Interviewer: The target is the glutaredoxin domain-containing protein from Chloroflexota.
Target sequence: MPNTEQPPADGVAIVYTHPTCGYCVLLKEDLSKDQIEYREIDVSKEPEKWSEVERLSGGDKITPVMVTATGEVEIGYKGIGCNYG
Starting nanobody sequence: QVQLVESGGGLVQAGGSLRLSCAASGRTDSLAGSGWFRQAPGKEREFVAAIESIYGNTYYADSVKGRFTISRDNAKNTVYLQMNSLKPEDTAVYYCAAASIFRSGDYRAEYYDYWGQGTQVTVSS

Computed backbone of the complex, before any changes:
């Protein structure tokens, strides 16, 4: 299926993260370096958000997952993520 | 499309070594990771080792840790499996696999998109 979503209402990217996943740190570092605004949703603190991660990823409990400001869904950091399922 | 071709299998005595190679061609820039699986007669295919494409982190099944080493040569688009201290229970067909999304911590075969033909490794006692 297309890796697209409705753009976030405020035009700010959403990044689903987990504190034990080093690829989440790398993604956030790249976003900050490129001056890209984002909101972080830490799924270890909001476990109900795993359902959104699974929907966006096509069924995987994987981080990071980002919904860009334009609604594009990016799974993993350069395709690499941590699986918690 | 990505094509994977294994080589380096054969017959070796217990305690010996073999080095498997997996040459990748096609759209290899889309790969996030590569790995090796093996299947012995009458058994399910099992994970052996994996390497992710960004930092080269490696992952191993417990049964091969300390004996097998996965590595890659990016200039040749080739992944290697160095197998040392081989045992008869290592006898299997070894398959190279590659994935567009690499899932650290979950090495199930269904997550790999591309597969080689397999190469036989036979370890005699």
């Amino acid at each position: 299926m297309p890796n697209t979503e409705q753009p976030p209402a405020d035009g700010v990217a959403i990044v689903y993260t987990h504190p034990t996943c080093g690829y989440c740190v790398l993604l956030k570092e790249d976003l900050s370096k490129d001056q890209i605004e984002y909101r972080e949703i830490d799924v270890s603190k909001e476990p109900e958000k795993w359902s959104e991660v699974e929907r966006l990823s096509g069924g995987d409990k994987i981080t990071p997952v980002m919904v860009t400001a334009t609604g594009e869904v990016e799974i993993g950091y350069k395709g690499i993520g941590c699986n918690y399922g | 499309q990505v094509q994977l071709v294994e080589s380096g299998g054969g017959l070796v005595q217990a305690g010996g070594s073999l080095r498997l190679s997996c040459a990748a061609s096609g759209r290899t820039d889309s790969l996030a990771g590569s790995g090796w699986f093996r299947q012995a007669p009458g058994k399910e295919r099992e994970f052996v080792a994996a390497i992710e494409s960004i930092y080269g982190n490696t992952y191993y099944a417990d049964s091969v840790k300390g004996r097998f080493t996965i590595s890659r040569d990016n200039a040749k688009n080739t992944v290697y499996l160095q197998m040392n201290s081989l045992k008869p229970e290592d006898t299997a067909v070894y398959y190279c696999a590659a994935a567009s999304i690499f899932r650290s911590g979950d090495y199930r075969a269904e997550y790999y998109d591309y597969w080689g033909q397999g190469t036989q490794v036979t370890v005699s006692s």
All the structures here are computed, and every effect is a prediction scored on the modelled interface, not a measurement. The first round makes one substitution, I101V, in CDR3. What does it do?

Designer: Predicted affinity decreases, so the parent stays as it was. Counting sequentially along the nanobody, Ile101 rests against the target's Ile75. With valine, the model is too uncertain to show where the side chain goes. Valine is slightly smaller and probably covers less of that greasy neighbor.

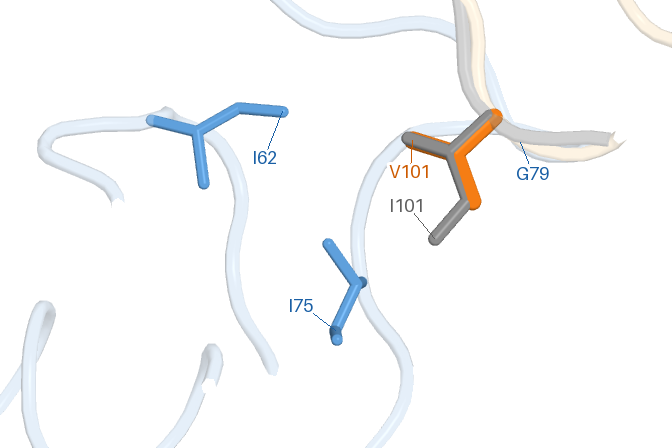
Close-up of I101V near target residues Ile62, Ile75 and Gly79, with the old side chain gray, the new one orange and the target blue. The close-ups each come from a single predicted structure, whose polar contacts are dashed; the text follows the consensus of the predictions, so the two can differ.

Interviewer: Next is Y55L, in CDR2. How does leucine fare there?

Designer: The calculation favors it, and Leu55 is carried forward into the parent. Tyr55 touches the target's Tyr23 and Leu26, and Leu55 touches the same two. The contact list therefore doesn't explain the gain. One plausible reading is that a purely greasy side chain suits this patch better than one carrying a hydroxyl.

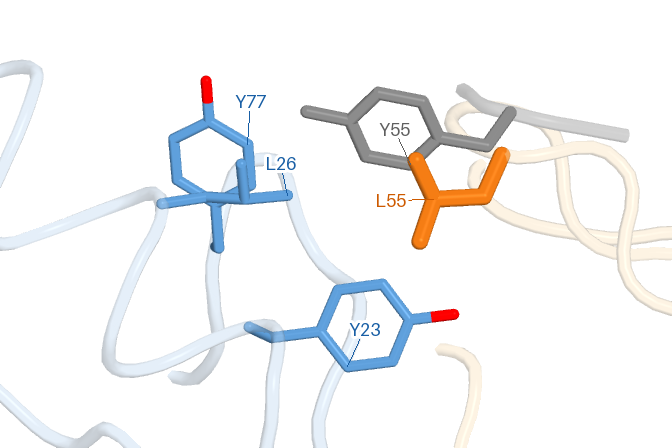
Close-up of Y55L with target residues Tyr23, Leu26 and Tyr77.

Interviewer: The following round combines four substitutions: Y59N in CDR2, with S100A, S104N and Y111W in CDR3. Does the set help?

Designer: No, the set is disfavored, and the parent is kept. Asn104 keeps the backbone pairing with the target's Gly81 and Asn83, and its side chain adds hydrogen bonds to Tyr23 and the backbone of Gly81. Elsewhere, Tyr59's slight touch on Tyr23 disappears, and Trp111 lies against Asp60 where Tyr111 hydrogen-bonds to it. Ala100 still only grazes Gly79. The lost polar contact may matter, but four changes together can't be separated.

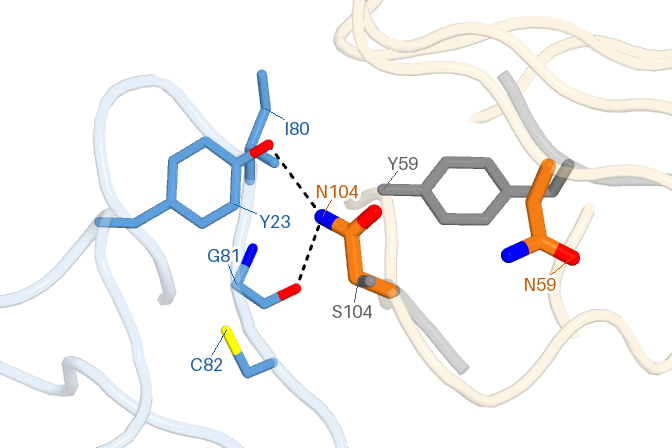
Close-up of S104N and Y59N with target residues Tyr23, Ile80, Gly81 and Cys82.

Interviewer: Now a single change in CDR2, E52F. What happens when the acid becomes an aromatic ring?

Designer: Predicted affinity decreases sharply, so Glu52 remains. In the parent, it hydrogen-bonds to the target's Tyr23 and also lies against Tyr23 and Ile80. Phenylalanine can't make that hydrogen bond with its side chain, which may be the main cost. The variant's own pose is too doubtful to say more.

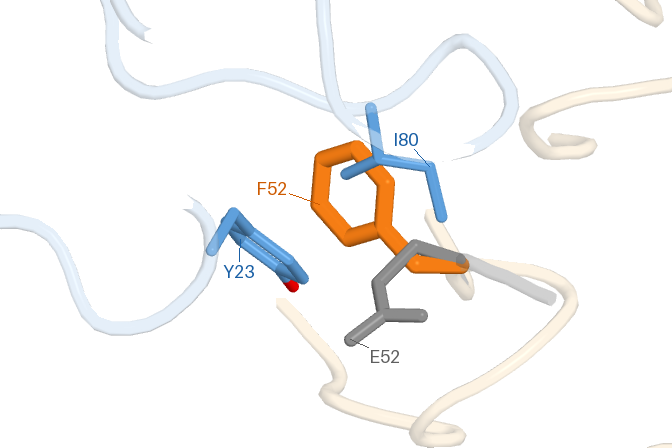
Close-up of E52F, laid onto the earlier design's pose, with target residues Tyr23 and Ile80.

Interviewer: Four CDR3 positions change at once in the next round: S100R, I101G, F102S and D106I. What is the result?

Designer: The combination is strongly disfavored, and the parent carries on. Three of these residues do real work in it: Ile101 on Ile75, Phe102 on Ile80, and Asp106 through a hydrogen bond to Asn83. Ser100 only brushes Gly79. The substitutions strip out greasy surface at 101 and 102 and remove the charge at 106, a likely source of trouble. No reliable pose emerges, so the blame can't be divided.

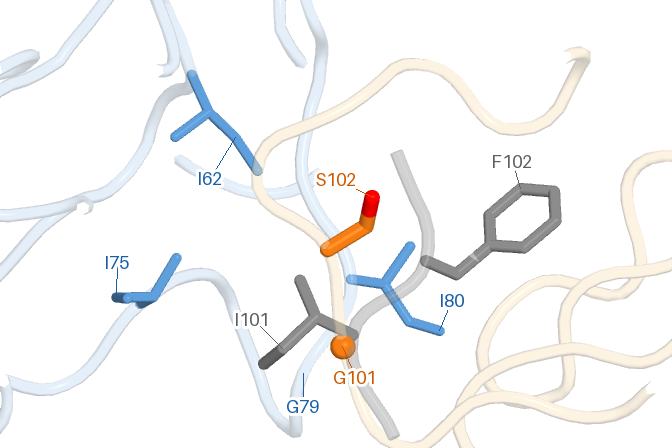
Close-up of F102S and I101G, laid onto the earlier design's pose, with target residues Ile62, Ile75, Gly79 and Ile80.

Interviewer: Then comes Y59R in CDR2, together with S100N, D106E and Y111H in CDR3. Does this group do better?

Designer: It falls far behind the parent, which is retained. Glu106 loses Asp106's hold on the target's Asn83, and His111 loses the hydrogen bond to Asp60. Arg59 makes no lasting contact, and Asn100 is as marginal as Ser100. Phe102 also leaves Ile80, and Ser104 drops its backbone bond to Asn83. Ala32 and Ile54 gain some contacts, but apparently not enough to compensate. Glutamate keeps the charge at 106, so its extra length may be the problem, though the other changes cloud that.

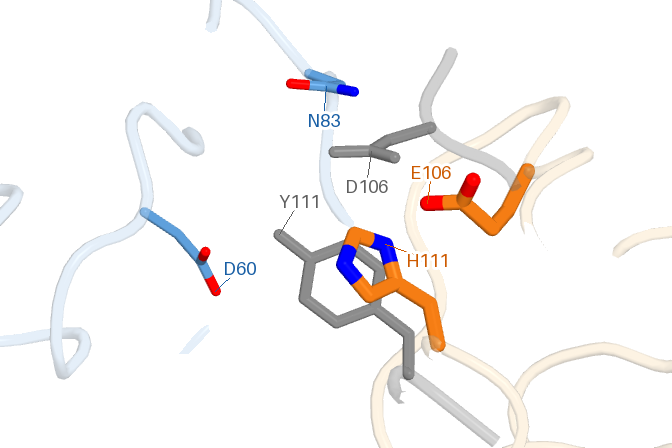
Close-up of Y111H and D106E with target residues Asp60 and Asn83.

Interviewer: Another set of four: N57I in CDR2, plus F102Y, S104G and Y111D in CDR3. How does it score?

Designer: Predicted affinity drops a long way, and none of the four is adopted. Asn57 has only a slight touch on the target's Tyr23, but Phe102 and Ser104 both pair with the target through their backbones, and Tyr111 hydrogen-bonds to Asp60. Asp111 would put a negative charge near that acid, which could repel. The modelled pose is not dependable enough to test the idea.

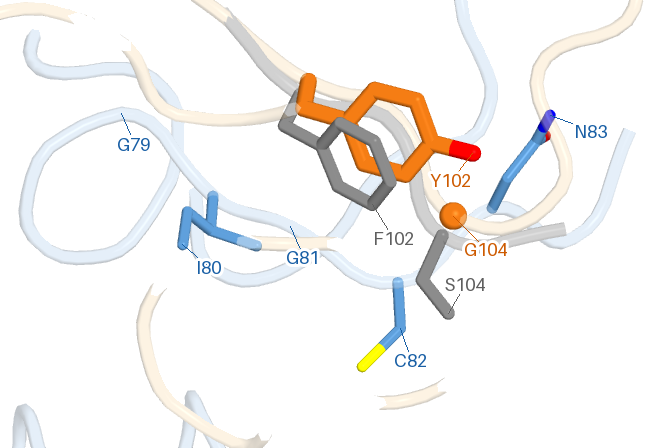
Close-up of F102Y and S104G with target residues Gly79, Ile80, Gly81, Cys82 and Asn83.

Interviewer: What about I54Y in CDR2 combined with F102Y, S104Q and D106H in CDR3?

Designer: This one is also heavily disfavored, leaving the parent unchanged. Ile54 sits on the target's Lys78 and Ile80, Phe102 covers Ile80, and Asp106 bonds to Asn83. All four replacements are bulkier than what they replace, so crowding is possible. Without a trustworthy pose, that remains a guess about the group.

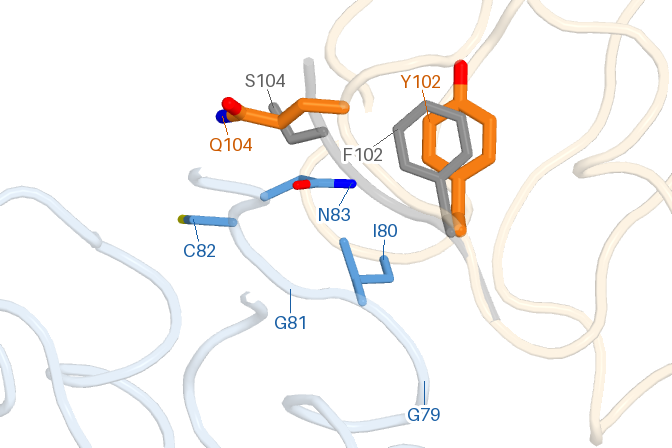
Close-up of F102Y and S104Q with target residues Gly79, Ile80, Gly81, Cys82 and Asn83.

Interviewer: Position 106 is now changed alone, with D106N. Is the charge important?

Designer: It seems so: predicted affinity decreases sharply, and Asp106 stays. Its hydrogen bond and contact with the target's Asn83 both vanish. Ser104 trades its backbone pairing with Asn83 for a side-chain hydrogen bond to that residue's backbone. Asparagine is nearly the same size as aspartate, so the missing negative charge is the likelier cause.

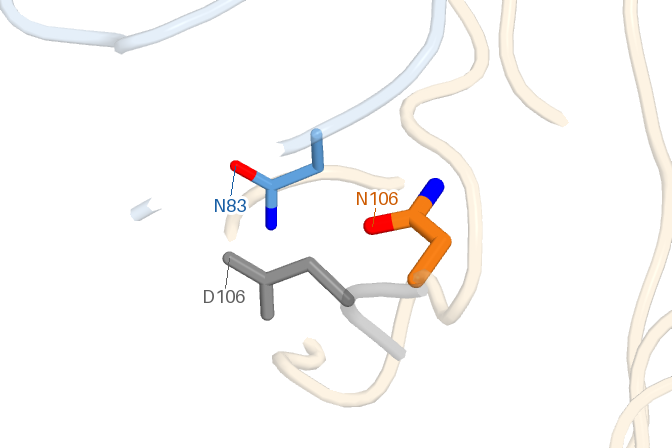
Close-up of D106N with target residue Asn83.

Interviewer: The next group is E52Q in CDR2, with F102L, R103L and Y111H in CDR3. What does the calculation say?

Designer: Strongly disfavored, so the parent is untouched. Arg103 forms a salt bridge with the target's Asp60, which leucine cannot form. Glu52, Phe102 and Tyr111 all have contacts to lose too. Losing the salt bridge is a reasonable suspect, but the pose is unclear and nothing isolates it.

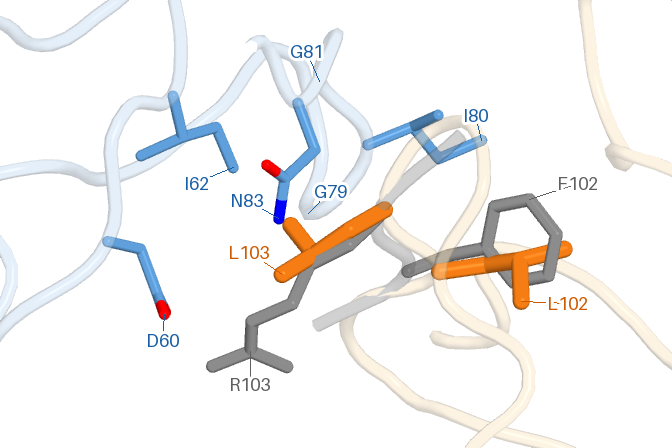
Close-up of R103L and F102L with target residues Asp60, Ile62, Gly79, Ile80, Gly81 and Asn83.

Interviewer: F102T tests position 102 by itself. Can a small side chain serve there?

Designer: Not according to the prediction, which puts it far below the parent. Phe102 lies on the target's Ile80 while its backbone pairs with Gly79 and Gly81. Threonine is smaller and more polar, so it probably leaves Ile80 poorly covered. The pose is too uncertain to show whether the backbone pairing survives. Phe102 is kept.

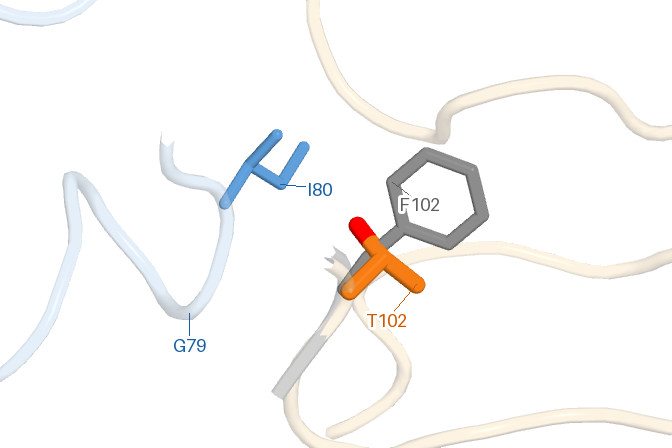
Close-up of F102T with target residues Gly79 and Ile80.

Interviewer: And S104G, also alone in CDR3?

Designer: Predicted affinity decreases by a large margin, and Ser104 stays. Gly104 still pairs with the target's Gly81 but loses the backbone bond to Asn83, and Asp106 no longer touches Asn83. Leu55 gains a backbone hydrogen bond to Tyr23, and Ile54 gains contacts with Tyr23 and Tyr77, without rescuing the score. Glycine's flexibility may loosen this stretch.

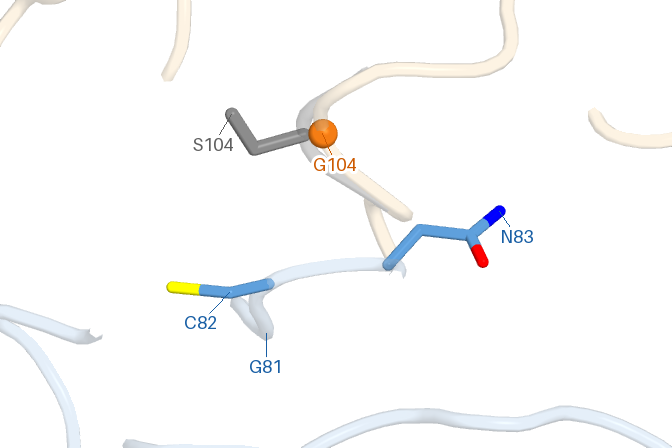
Close-up of S104G with target residues Gly81, Cys82 and Asn83.

Interviewer: Four more together: I54L in CDR2, and I101L, F102Y and Y111K in CDR3. Does the added lysine pay off?

Designer: Not in this company; the set is far worse than the parent and is dropped. Lys111 does form a salt bridge with the target's Asp60, and Leu101 touches both Ile75 and Gly79. But Leu54 moves from Lys78 and Ile80 to Tyr23 and Tyr77, Tyr102 leaves Ile80, and the contacts of Ser104 and Asp106 with Asn83 are lost. New contacts from Arg103 and Arg108 don't make up for it. Weaker cover on Ile80 may contribute.

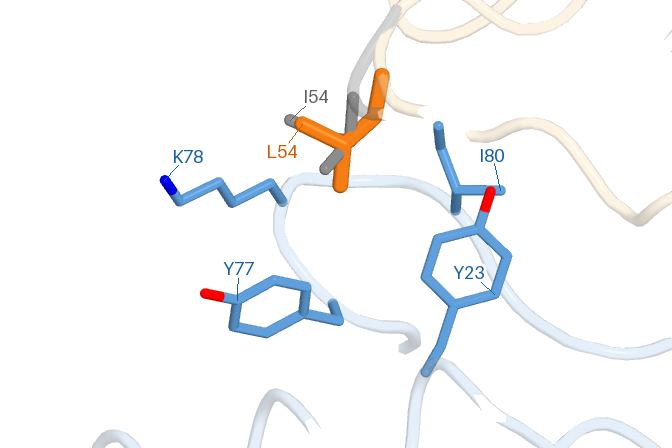
Close-up of I54L with target residues Tyr23, Tyr77, Lys78 and Ile80.

Interviewer: Y59I changes a residue at the edge of CDR2. Does so marginal a contact matter?

Designer: The prediction says it matters a great deal: affinity falls sharply, and Tyr59 is retained. It only grazes the target's Tyr23, and Ile59 has no lasting contact. The model also loses Ser104's backbone bond and Asp106's contact, both with Asn83. Why a change at 59 reaches that far isn't clear from the contacts.

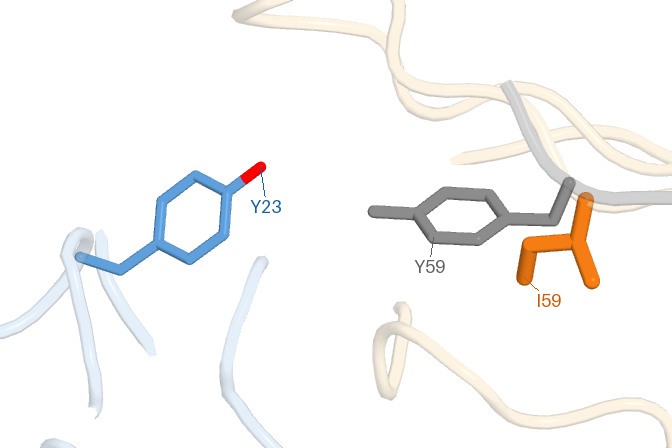
Close-up of Y59I with target residue Tyr23.

Interviewer: Back to position 104, now with S104I. What does a greasy side chain do?

Designer: Predicted affinity increases greatly, and Ile104 joins the parent. It keeps the backbone pairing with the target's Gly81 and Asn83, and its side chain now reaches Tyr23, Ile80, Gly81 and Cys82. The nanobody settles into a somewhat different position, with Ile54 gaining Tyr23 and Glu52 losing Ile80. The likely benefit is greasy surface buried where serine offers little.

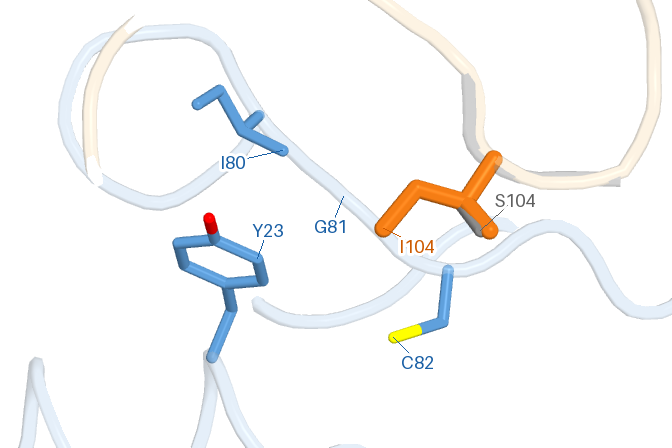
Close-up of S104I with target residues Tyr23, Ile80, Gly81 and Cys82.

Interviewer: On that parent, the next round makes A32S and S34T in CDR1, with S100R and Y111K in CDR3. Where does it land?

Designer: The calculation favors the set, and all four are carried forward. Ser32 keeps Ala32's contact with the target's Gly79 and adds side-chain hydrogen bonds to the backbone of Lys78 and Gly79. Lys111 replaces a hydrogen bond to Asp60 with a salt bridge. Thr34 has no lasting contact, and Arg100 only skims Gly79. One blemish is Asp106 now lying close to Asp60, like charge near like. The new polar and charged contacts probably help, but the credit belongs to the group.

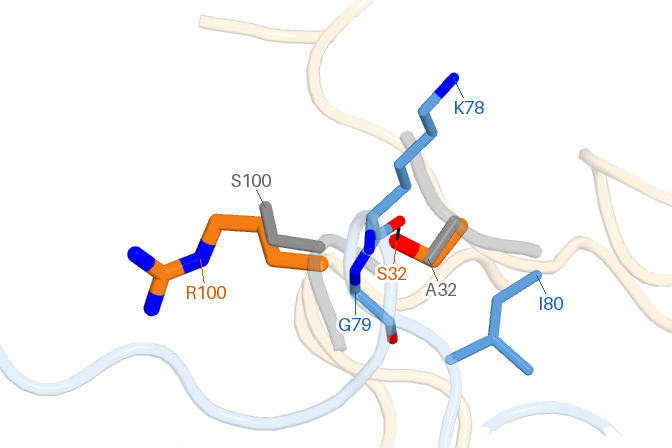
Close-up of A32S and S100R with target residues Lys78, Gly79 and Ile80.

Interviewer: F102Y now appears by itself. Does the extra hydroxyl change anything?

Designer: Hardly; the score is about level, and the parent keeps Phe102. Tyr102 preserves the backbone pairing with the target's Gly79 and Gly81 and the contact with Ile80. Both side chains are aromatic and similar in size, which fits the neutral result.

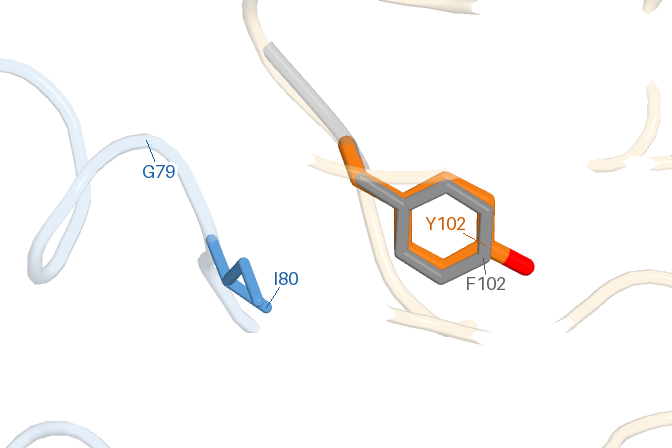
Close-up of F102Y with target residues Gly79 and Ile80.

Interviewer: Then S32G in CDR1, E52L in CDR2, and R103K and I104R in CDR3, all at once?

Designer: Predicted affinity collapses relative to the parent, which stands. Ser32, Glu52, Arg103 and Ile104 all have solid contacts there. Arg104 would bring a charge to the greasy spot Ile104 fills, a plausible problem. Still, the pose is unreliable and the four effects are entangled.

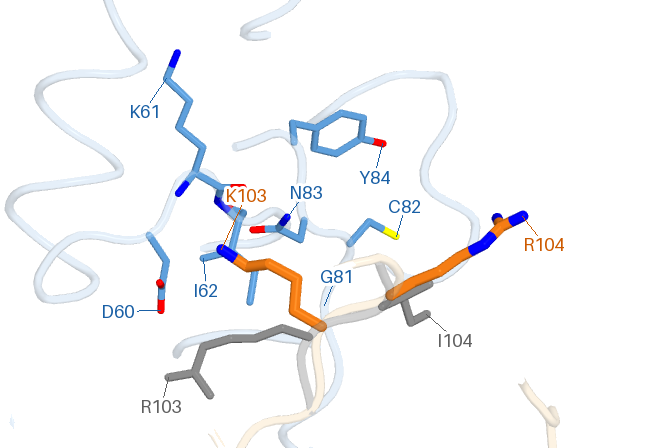
Close-up of I104R and R103K, laid onto the earlier design's pose, with target residues Asp60, Lys61, Ile62, Gly81, Cys82, Asn83 and Tyr84.

Interviewer: And S53D, in CDR2?

Designer: No real change, so Ser53 remains. Both serine and aspartate merely skim the target's Ile80, which would explain the indifference.

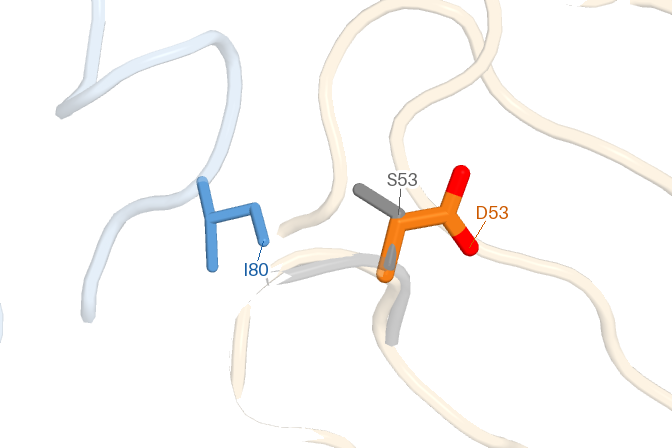
Close-up of S53D with target residue Ile80.

Interviewer: That is the last round. Which design finishes on top?

Designer: The parent carrying A32S, S34T, Y55L, S100R, S104I and Y111K, predicted to be far better than the start.
Final sequence: QVQLVESGGGLVQAGGSLRLSCAASGRTDSLSGTGWFRQAPGKEREFVAAIESILGNTYYADSVKGRFTISRDNAKNTVYLQMNSLKPEDTAVYYCAAARIFRIGDYRAEKYDYWGQGTQVTVSS

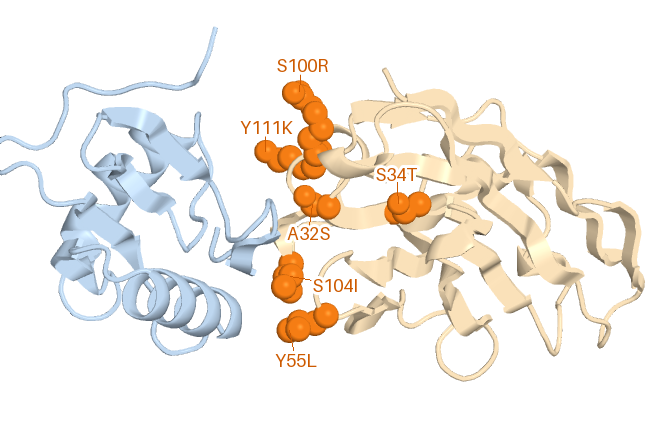
The whole final complex, target pale blue and nanobody pale orange, with side chains that differ from the start as orange spheres.

Interviewer: So what does this target want from a binder?

Designer: The predictions favor a CDR3 that pairs by backbone with the target's Gly79, Gly81 and Asn83, and greasy side chains over Tyr23 and Ile80. Position 104 stands out: isoleucine is strongly favored, glycine alone is costly, and the polar or charged versions appear only in losing groups. Position 102 wants an aromatic; phenylalanine and tyrosine score alike on the later parent, while threonine fails. Leucine suits 55, and isoleucine beats valine at 101.

Polar positions are just as particular. Glu52 serves Tyr23, and phenylalanine there is costly. Asp106 should keep both its charge and its length, though the evidence on length comes from a group. Tyr59 is worth keeping despite its faint contact. Near the acidic Asp60, positive charge makes sense: Arg103 and Lys111 both form salt bridges, but neither is tested alone, and Lys111 also appears in a losing set. Ser32 likewise shares its credit. What to avoid is trading away the Asn83 contacts, shrinking the side chain at 102, or changing several contact residues at once.